# Mutating a nanobody against a viral Rpb5-like protein

An isoleucine sits among phenylalanines and charged residues on a helix of the target, an RNA polymerase subunit H/Rpb5 C-terminal domain-containing protein from a viral metagenome. All structures and binding outcomes here are computed, not measured.

Target sequence: MNNQKQTSFTVSKIYKSRKNLLTILEKRGFDISDYNNFGINEIQAMYVNKQLDMLLSKKNGKKIYVKYHVTHKNGSSTFPKLRDSHINDYIDDLYNLEEILNKEDELLIIVKDQNINKTLEEYMEFIFIKDNHYINILKIKELLFNILEHCMVPEHKILTEKEKEKIYEKYKIMQDSELPEISRFDPIAKVLGVRPGELCEITRSSKTSITSKYYRLCS

Starting nanobody: EVQLVESGGGLVKPGGSLRLSCAASGFTISERIMAWFRQAPGKEREFVSAIDDNGRAFYVDSVKGRFTISRDNAKNSLYLQMNSLRAEDTAVYYCAAQGPRYGSSITFDYWGQGTLVTVSS

Computed backbone of the complex, before any changes:
């Protein structure tokens, strides 16, 4: 098969996944205006020229850098697997050399078809513990639909520190271990960018129209 | 009142071993991220090792294979077993605990006074 046909198929998936990602990021409060008007031809040019990366900001100044780990050396039909060495290089570039990101920001790495193993997740936990670098990894396939709009997924709200304190007071919670947990690697938590230690308020409606709220602490 | 008290520092020859201890009071160590840091003379304090609330251990590359972090929940104590010690391991070693409040970042809010480890012939 020729590279042009495989490139066109890959660009189509990137185009669809990127539109869904921008909708998700807008819901999270990011300004998407720099990126939301590109068509598939422009995305193809960006893919070929390695210009897919995005930097977005919220009104409060918090940022997300979206790094596309989806391009190859010329002529290769396979994507390089993301390794801890690649993550370390991206961290050096974005946090240390260019100083684009700080500890309150997020680095989101987009990969094509790589299953993320436990070793890589443990590395991500390590760099969060050691340096407060919050890294997420999402596959293009995971972004081909907006998981937050799925009818089986209840609404999740990440509470502010003040809101968390009020919940702890209301329910007489004395320590974090009293709460059920949600993993930072949970598909919903990854999409929402939930950091370890943040509290999620989950609103569920029943068929009888009874609304209930419950809480999970990100681990 | 939270307190962390280190012990076990001392003078040791290169290639030797030491075991550092950190006795914690005022909180349950198994519910927090616990860590060891060190500060050599004239250098910035640096991360050495951590153990999370699930018991998973993390190490900087320079100590992997030589140092082992552990905890004893019954004694509410954190340990650092240091083997194959080198001159560059000479530093004041600090026990640290994650604070009670979450935020956008992990913070180590509680610190011990430090214990000196000297590796010298």
């Amino acid at each position: 098969m020729n590279n042009q046909k495989q490139t066109s198929f890959t660009v189509s998936k990137i185009y669809k996944s990127r539109k869904n990602l921008l909708t998700i990021l807008e819901k999270r409060g990011f300004d998407i205006s720099d990126y939301n008007n590109f068509g598939i031809n422009e995305i193809q040019a960006m893919y070929v020229n390695k210009q897919l990366d995005m930097l977005l900001s919220k009104k409060n100044g918090k940022k997300i850098y979206v790094k596309y780990h989806v391009t190859h050396k010329n002529g290769s039909s396979t994507f390089p697997k993301l390794r801890d060495s690649h993550i370390n290089d991206y961290i050096d570039d974005l946090y240390n050399l260019e100083e684009i990101l700080n500890k309150e920001d997020e680095l989101l790495i987009i990969v094509k078809d790589q299953n993320i193993n436990k070793t890589l997740e443990e590395y991500m936990e390590f760099i969060f513990i050691k340096d407060n670098h919050y890294i997420n990894i999402l596959k293009i396939k995971e972004l081909l639909f907006n998981i937050l709009e799925h009818c089986m997924v209840p609404e999740h709200k990440i509470l502010t520190e003040k809101e968390k304190e009020k919940i702890y007071e209301k329910y007489k919670i004395m320590q974090d271990s009293e709460l059920p947990e949600i993993s930072r690697f949970d598909p919903i938590a990854k999409v929402l960018g939930v950091r370890p230690g943040e509290l999620c308020e989950i609103t569920r409606s029943s068929k009888t129209s009874i609304t209930s709220k419950y809480y999970r602490l990100c681990s | 009142e939270v307190q962390l008290v280190e012990s076990g520092g001392g003078l040791v020859k290169p290639g030797g071993s030491l075991r550092l201890s950190c006795a914690a009071s005022g909180f349950t160590i198994s519910e927090r991220i616990m860590a060891w840091f060190r500060q050599a003379p004239g250098k910035e304090r640096e991360f050495v090792s951590a153990i999370d609330d699930n018991g998973r251990a993390f190490y900087v590359d320079s100590v992997k294979g030589r140092f082992t972090i552990s905890r004893d929940n019954a004694k509410n104590s954190l340990y650092l077993q240091m083997n194959s010690l080198r001159a560059e391991d000479t530093a004041v070693y600090y026990c640290a605990a994650q604070g009670p409040r979450y935020g956008s970042s992990i913070t180590f809010d509680y610190w011990g006074q430090g214990t000196l480890v000297t590796v010298s012939s």

Numbering is sequential along each chain, not by an antibody scheme. Each trial mutates the reference, the best nanobody so far, and is compared with it.

## Y102R

Is the Y102R variant worse at binding than the starting nanobody?

No, it is predicted to be better. In CDR3, Tyr102 rests against the target's Glu161 and Lys164. Arginine instead makes backbone hydrogen bonds with target Lys164 and Asp176 and a salt bridge to Asp176, a charge pairing that plausibly explains the gain. Y102R is kept.

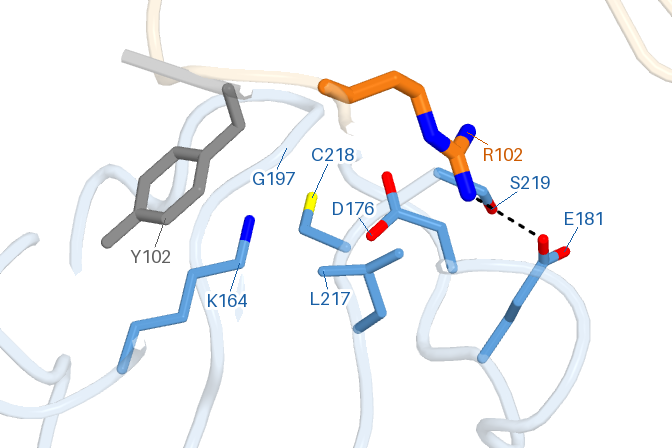
Y102R near target Lys164 and Asp176, with the old side chain gray, the new one orange and target residues blue. Only one of the repeated predictions is pictured each time, with dashes for its possible hydrogen bonds; the discussion ignores those that don't recur across predictions.

## G103S

Does G103S compromise binding relative to the reference?

No, predicted binding is about equal. Gly103 in CDR3 grazes target Glu161, Pro196 and Gly197, and serine adds only a faint contact with Lys164. The binder's Glu31 gains a hydrogen bond to target Gln175, without evident benefit. The reference stands.

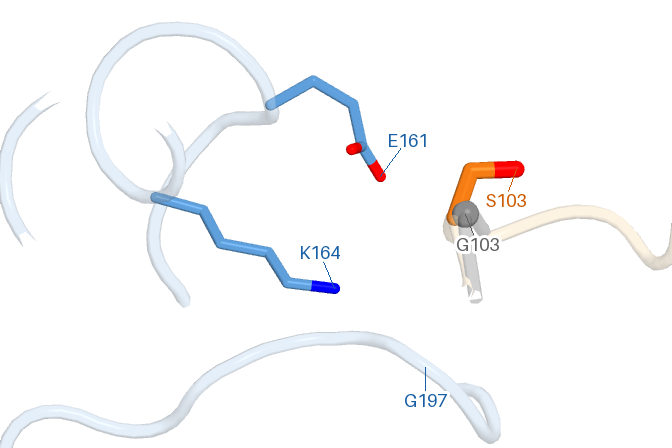
G103S beside target Glu161, Lys164 and Gly197.

## I33L and R56L

Does binding rise after I33L and R56L together?

No, it is predicted to fall. The nanobody binds in a different modelled pose, with CDR1 residue 33 moving from target Ile129 to Phe126. In CDR2, uncharged Leu56 loses arginine's salt bridge to target Glu125 and finds no lasting partner. Either mutation could be responsible, and neither is kept.

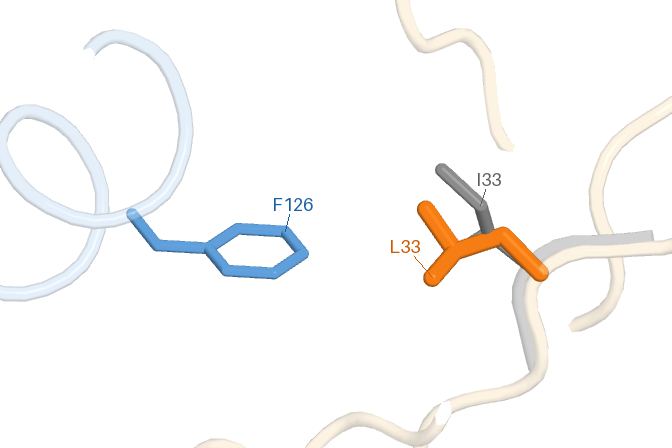
I33L near target Phe126, with the old binder overlaid on the new pose.

## R102T and S104I

Before R102T and S104I go on an order sheet, do they hurt binding?

Yes, predicted binding suffers greatly. In the reference, Arg102 bonds with target Lys164 and Asp176, while Ser104 has a backbone hydrogen bond with target Arg195 and leans on Glu198. The variant cannot be placed reliably, so its contacts are unknown. Lost charge or added bulk in CDR3 might be the cause, and both mutations are dropped.

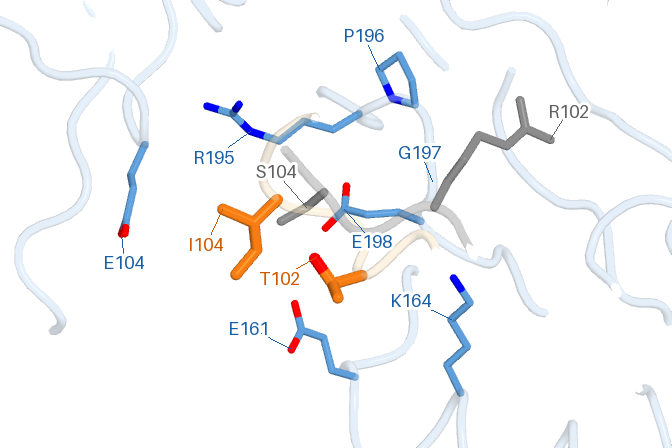
R102T and S104I with target Lys164, Arg195 and Glu198.

## S104G

What does S104G do to target engagement?

It probably strengthens it, according to the prediction. Glycine keeps the backbone hydrogen bond with target Arg195 but gives up contact with Glu198, and the binder's Arg102 loses its bond to target Lys164. These losses do not explain the gain, though glycine may let the loop bend more comfortably. S104G is kept.

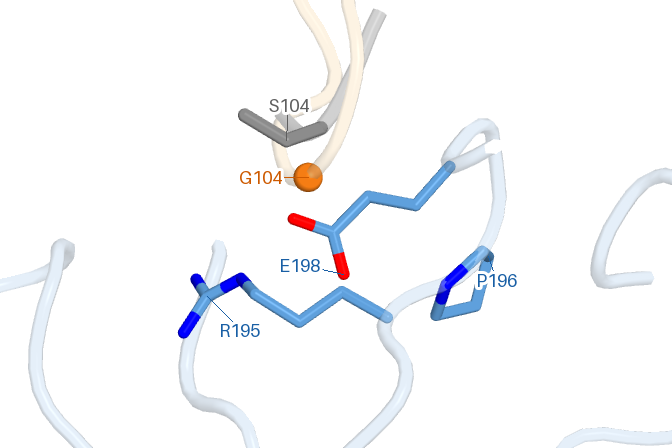
S104G beside target Arg195, Pro196 and Glu198.

## E31F

Is the E31F variant a poorer binder than the reference?

No, it is computed to be equivalent. Glu31 in CDR1 lies against target Gln175, and phenylalanine also reaches Ser177. The binder's Arg102 picks up a backbone hydrogen bond with target Lys164 and a salt bridge to Asp176, yet no net benefit follows. The reference is unchanged.

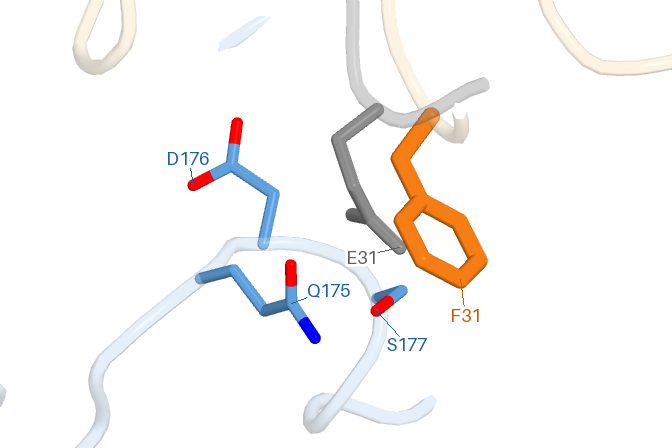
E31F beside target Gln175, Asp176 and Ser177.

## I106L

Does I106L compromise binding?

Yes, it weakens predicted binding. Ile106 in CDR3 nestles against target Phe128, whereas leucine meets Ile129 instead. The backbone hydrogen bond with target Asn132 survives, suggesting that side-chain shape makes the difference. Isoleucine stays.

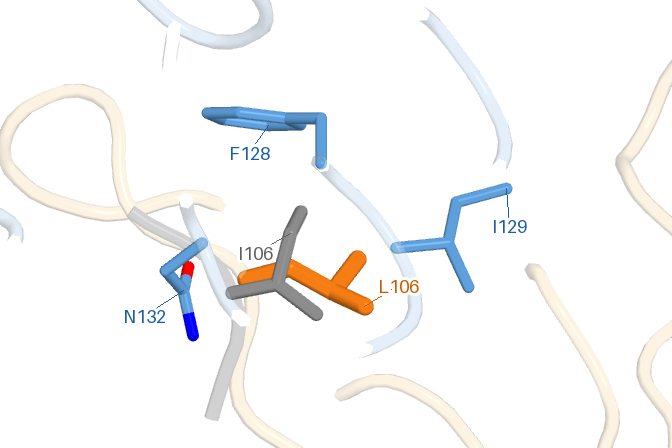
I106L with target Phe128, Ile129 and Asn132.

## E31H

Does binding rise after E31H?

No, it stays flat in the prediction. Histidine trades contact with target Gln175 for Ser177. Since glutamate, phenylalanine and histidine fare alike, this CDR1 side chain seems to matter little. Glu31 remains.

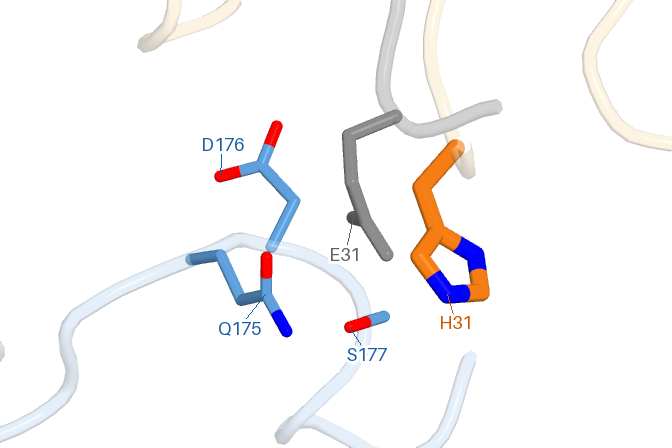
E31H beside target Gln175, Asp176 and Ser177.

## F108R

Would ordering F108R mean giving up binding strength?

Yes, a large loss is predicted. Phe108 in CDR3 only brushes target Ile129. Arginine hydrogen-bonds to that residue's backbone, but the binder's Ile33 loses its contact with it. The phenylalanine ring may support the nanobody's hydrophobic face in a way a charged side chain cannot. F108R is discarded.

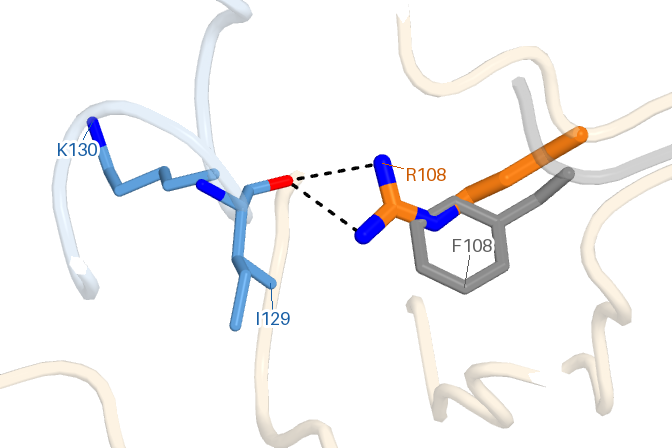
F108R near target Ile129 and Lys130.

## I106F

What consequence does I106F have for engagement?

Weaker engagement is expected. Phenylalanine retains the contact with target Phe128 and the backbone bond with Asn132, and adds contact with Ile129. The contacts alone do not account for the decline, though the ring may fit awkwardly. The reference stands.

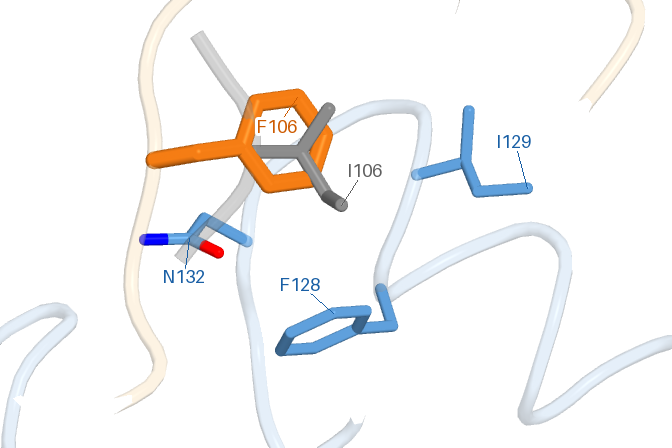
I106F with target Phe128, Ile129 and Asn132.

## R101N

Does the R101N variant bind worse than the reference?

No, the two are predicted to be equivalent. Arg101 in CDR3 forms a salt bridge with target Asp176 and touches Gly197, while asparagine merely skims Glu161. The bridge appears dispensable, perhaps because the binder's Arg102 can pair with the same aspartate. Arg101 stays.

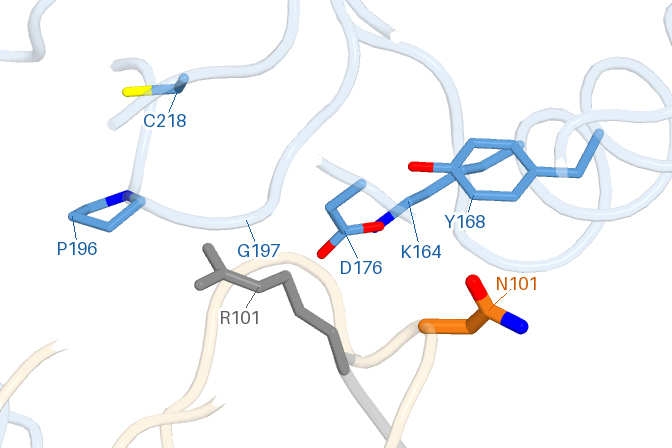
R101N near target Tyr168, Asp176 and Gly197.

## G103S beside Gly104

Does G103S compromise binding now that the binder carries Gly104?

No, it is a predicted improvement. Glycine's backbone hydrogen bond with target Glu161 gives way to light contacts with Glu161, Lys164, Pro196, Gly197 and Glu198. The binder's Arg102 regains its backbone bond with target Lys164, although binder Asp53 now sits near the similarly charged target Glu181. Since G103S is neutral beside Ser104, its value seems to depend on its neighbour, possibly through loop shape. It is kept.

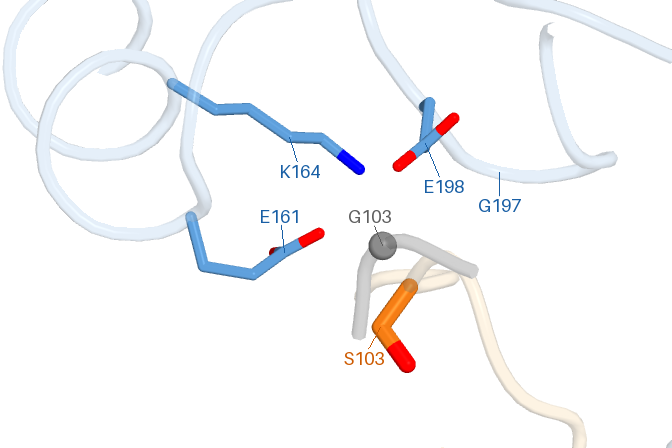
G103S among target Glu161, Lys164, Gly197 and Glu198.

## I33V

Does binding increase with I33V?

No, computed binding falls. Ile33 presses against target Ile129, which valine, one carbon smaller, scarcely reaches. Looser hydrophobic packing is the likely cost, and Ile33 remains.

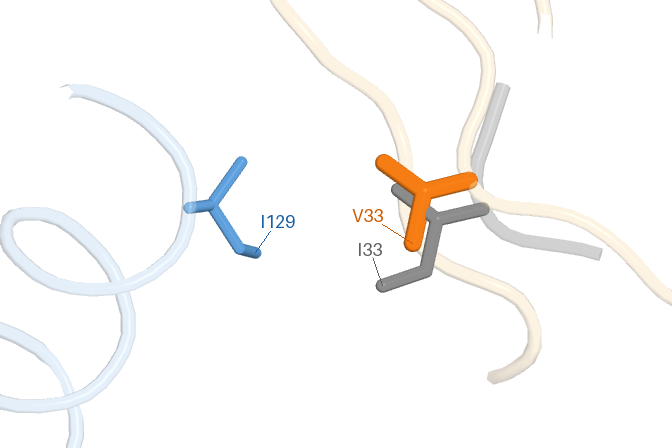
I33V facing target Ile129.

## I106A

Before I106A is ordered, is there any harm to binding?

Yes, modelled binding suffers. Both side chains contact target Phe128 and Ile129, the backbone bond with Asn132 persists, and the binder's Pro100 even gains a backbone-to-backbone hydrogen bond with target Asp176. These contacts leave the loss unexplained, but alanine presumably buries less hydrophobic surface. I106A is dropped.

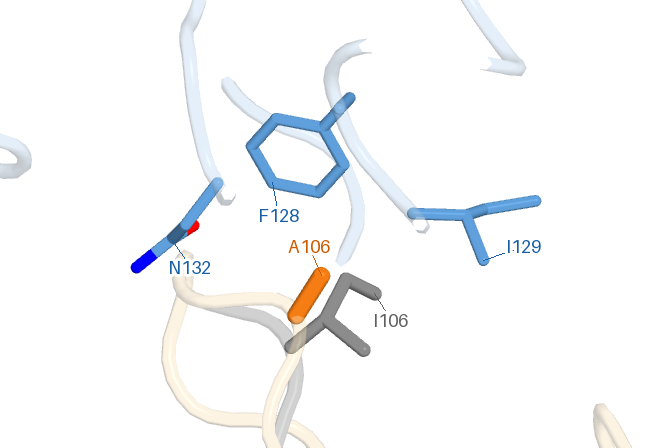
I106A with target Phe128, Ile129 and Asn132.

## D52R and Y59H

How do D52R and Y59H together affect engagement?

Stronger engagement is predicted. In CDR2, Asp52 has no stable partner, whereas arginine forms a salt bridge with target Glu125 and lies along Ile129. Residue 59 only grazes target Phe126, before and after. The binder's Arg56 gains a salt bridge to target Glu122, while also nearing the positive Lys118. A better charge match with the helix's glutamates is a plausible reason, but neither mutation is tested alone. Both are kept.

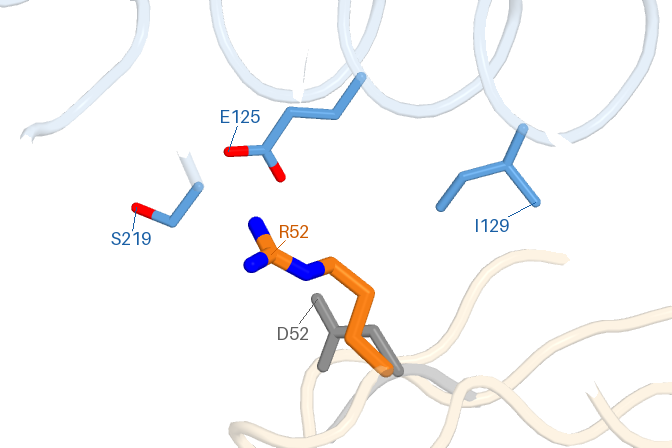
D52R near target Glu125 and Ile129.

## I106L with Arg52 and His59

Is the I106L variant worse at binding than this updated reference?

Yes, it is again predicted to be worse. Leucine once more swaps target Phe128 for Ile129 while preserving the backbone bond with Asn132. As leucine, phenylalanine and alanine all fall short, isoleucine's size and branching next to the backbone may suit this spot. Ile106 stays.

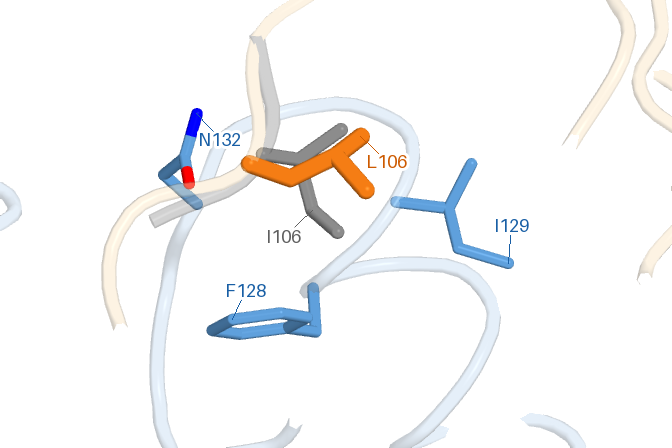
I106L beside target Phe128, Ile129 and Asn132.

## The resulting nanobody

The best design carries D52R, Y59H, Y102R, G103S and S104G. It is predicted to bind far better than the starting nanobody, with a confidently modelled interface.

Final sequence: EVQLVESGGGLVKPGGSLRLSCAASGFTISERIMAWFRQAPGKEREFVSAIRDNGRAFHVDSVKGRFTISRDNAKNSLYLQMNSLRAEDTAVYYCAAQGPRRSGSITFDYWGQGTLVTVSS

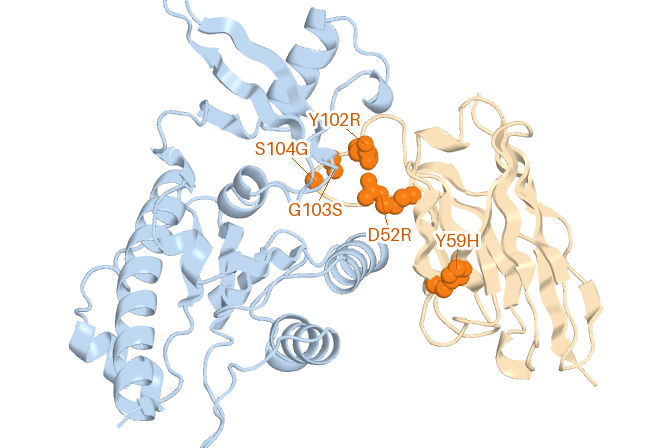
The final complex, with the target pale blue, the binder pale orange and side chains that differ from the start as orange spheres.

## What this target wants from a binder

The predictions favor a closely fitted hydrophobic face around target Ile129 and Phe128. The binder supplies Ile33 and Ile106, apparently supported by Phe108. Its Phe47 and Phe58 also cover Ile129, though neither is varied here.

They also favor positive charge opposite the target's acidic residues: binder Arg52 and Arg56 toward target Glu125 and Glu122, and binder Arg102 toward target Asp176. In CDR3, the small pair Ser103 and Gly104 does best among those tried, maintaining a backbone bond with target Arg195.

Binder positions 31 and 101 tolerate the replacements tested. The predictions argue against shortening Ile33, reshaping Ile106 or putting arginine at 108, and against the paired mutations that remove Arg56 or Arg102.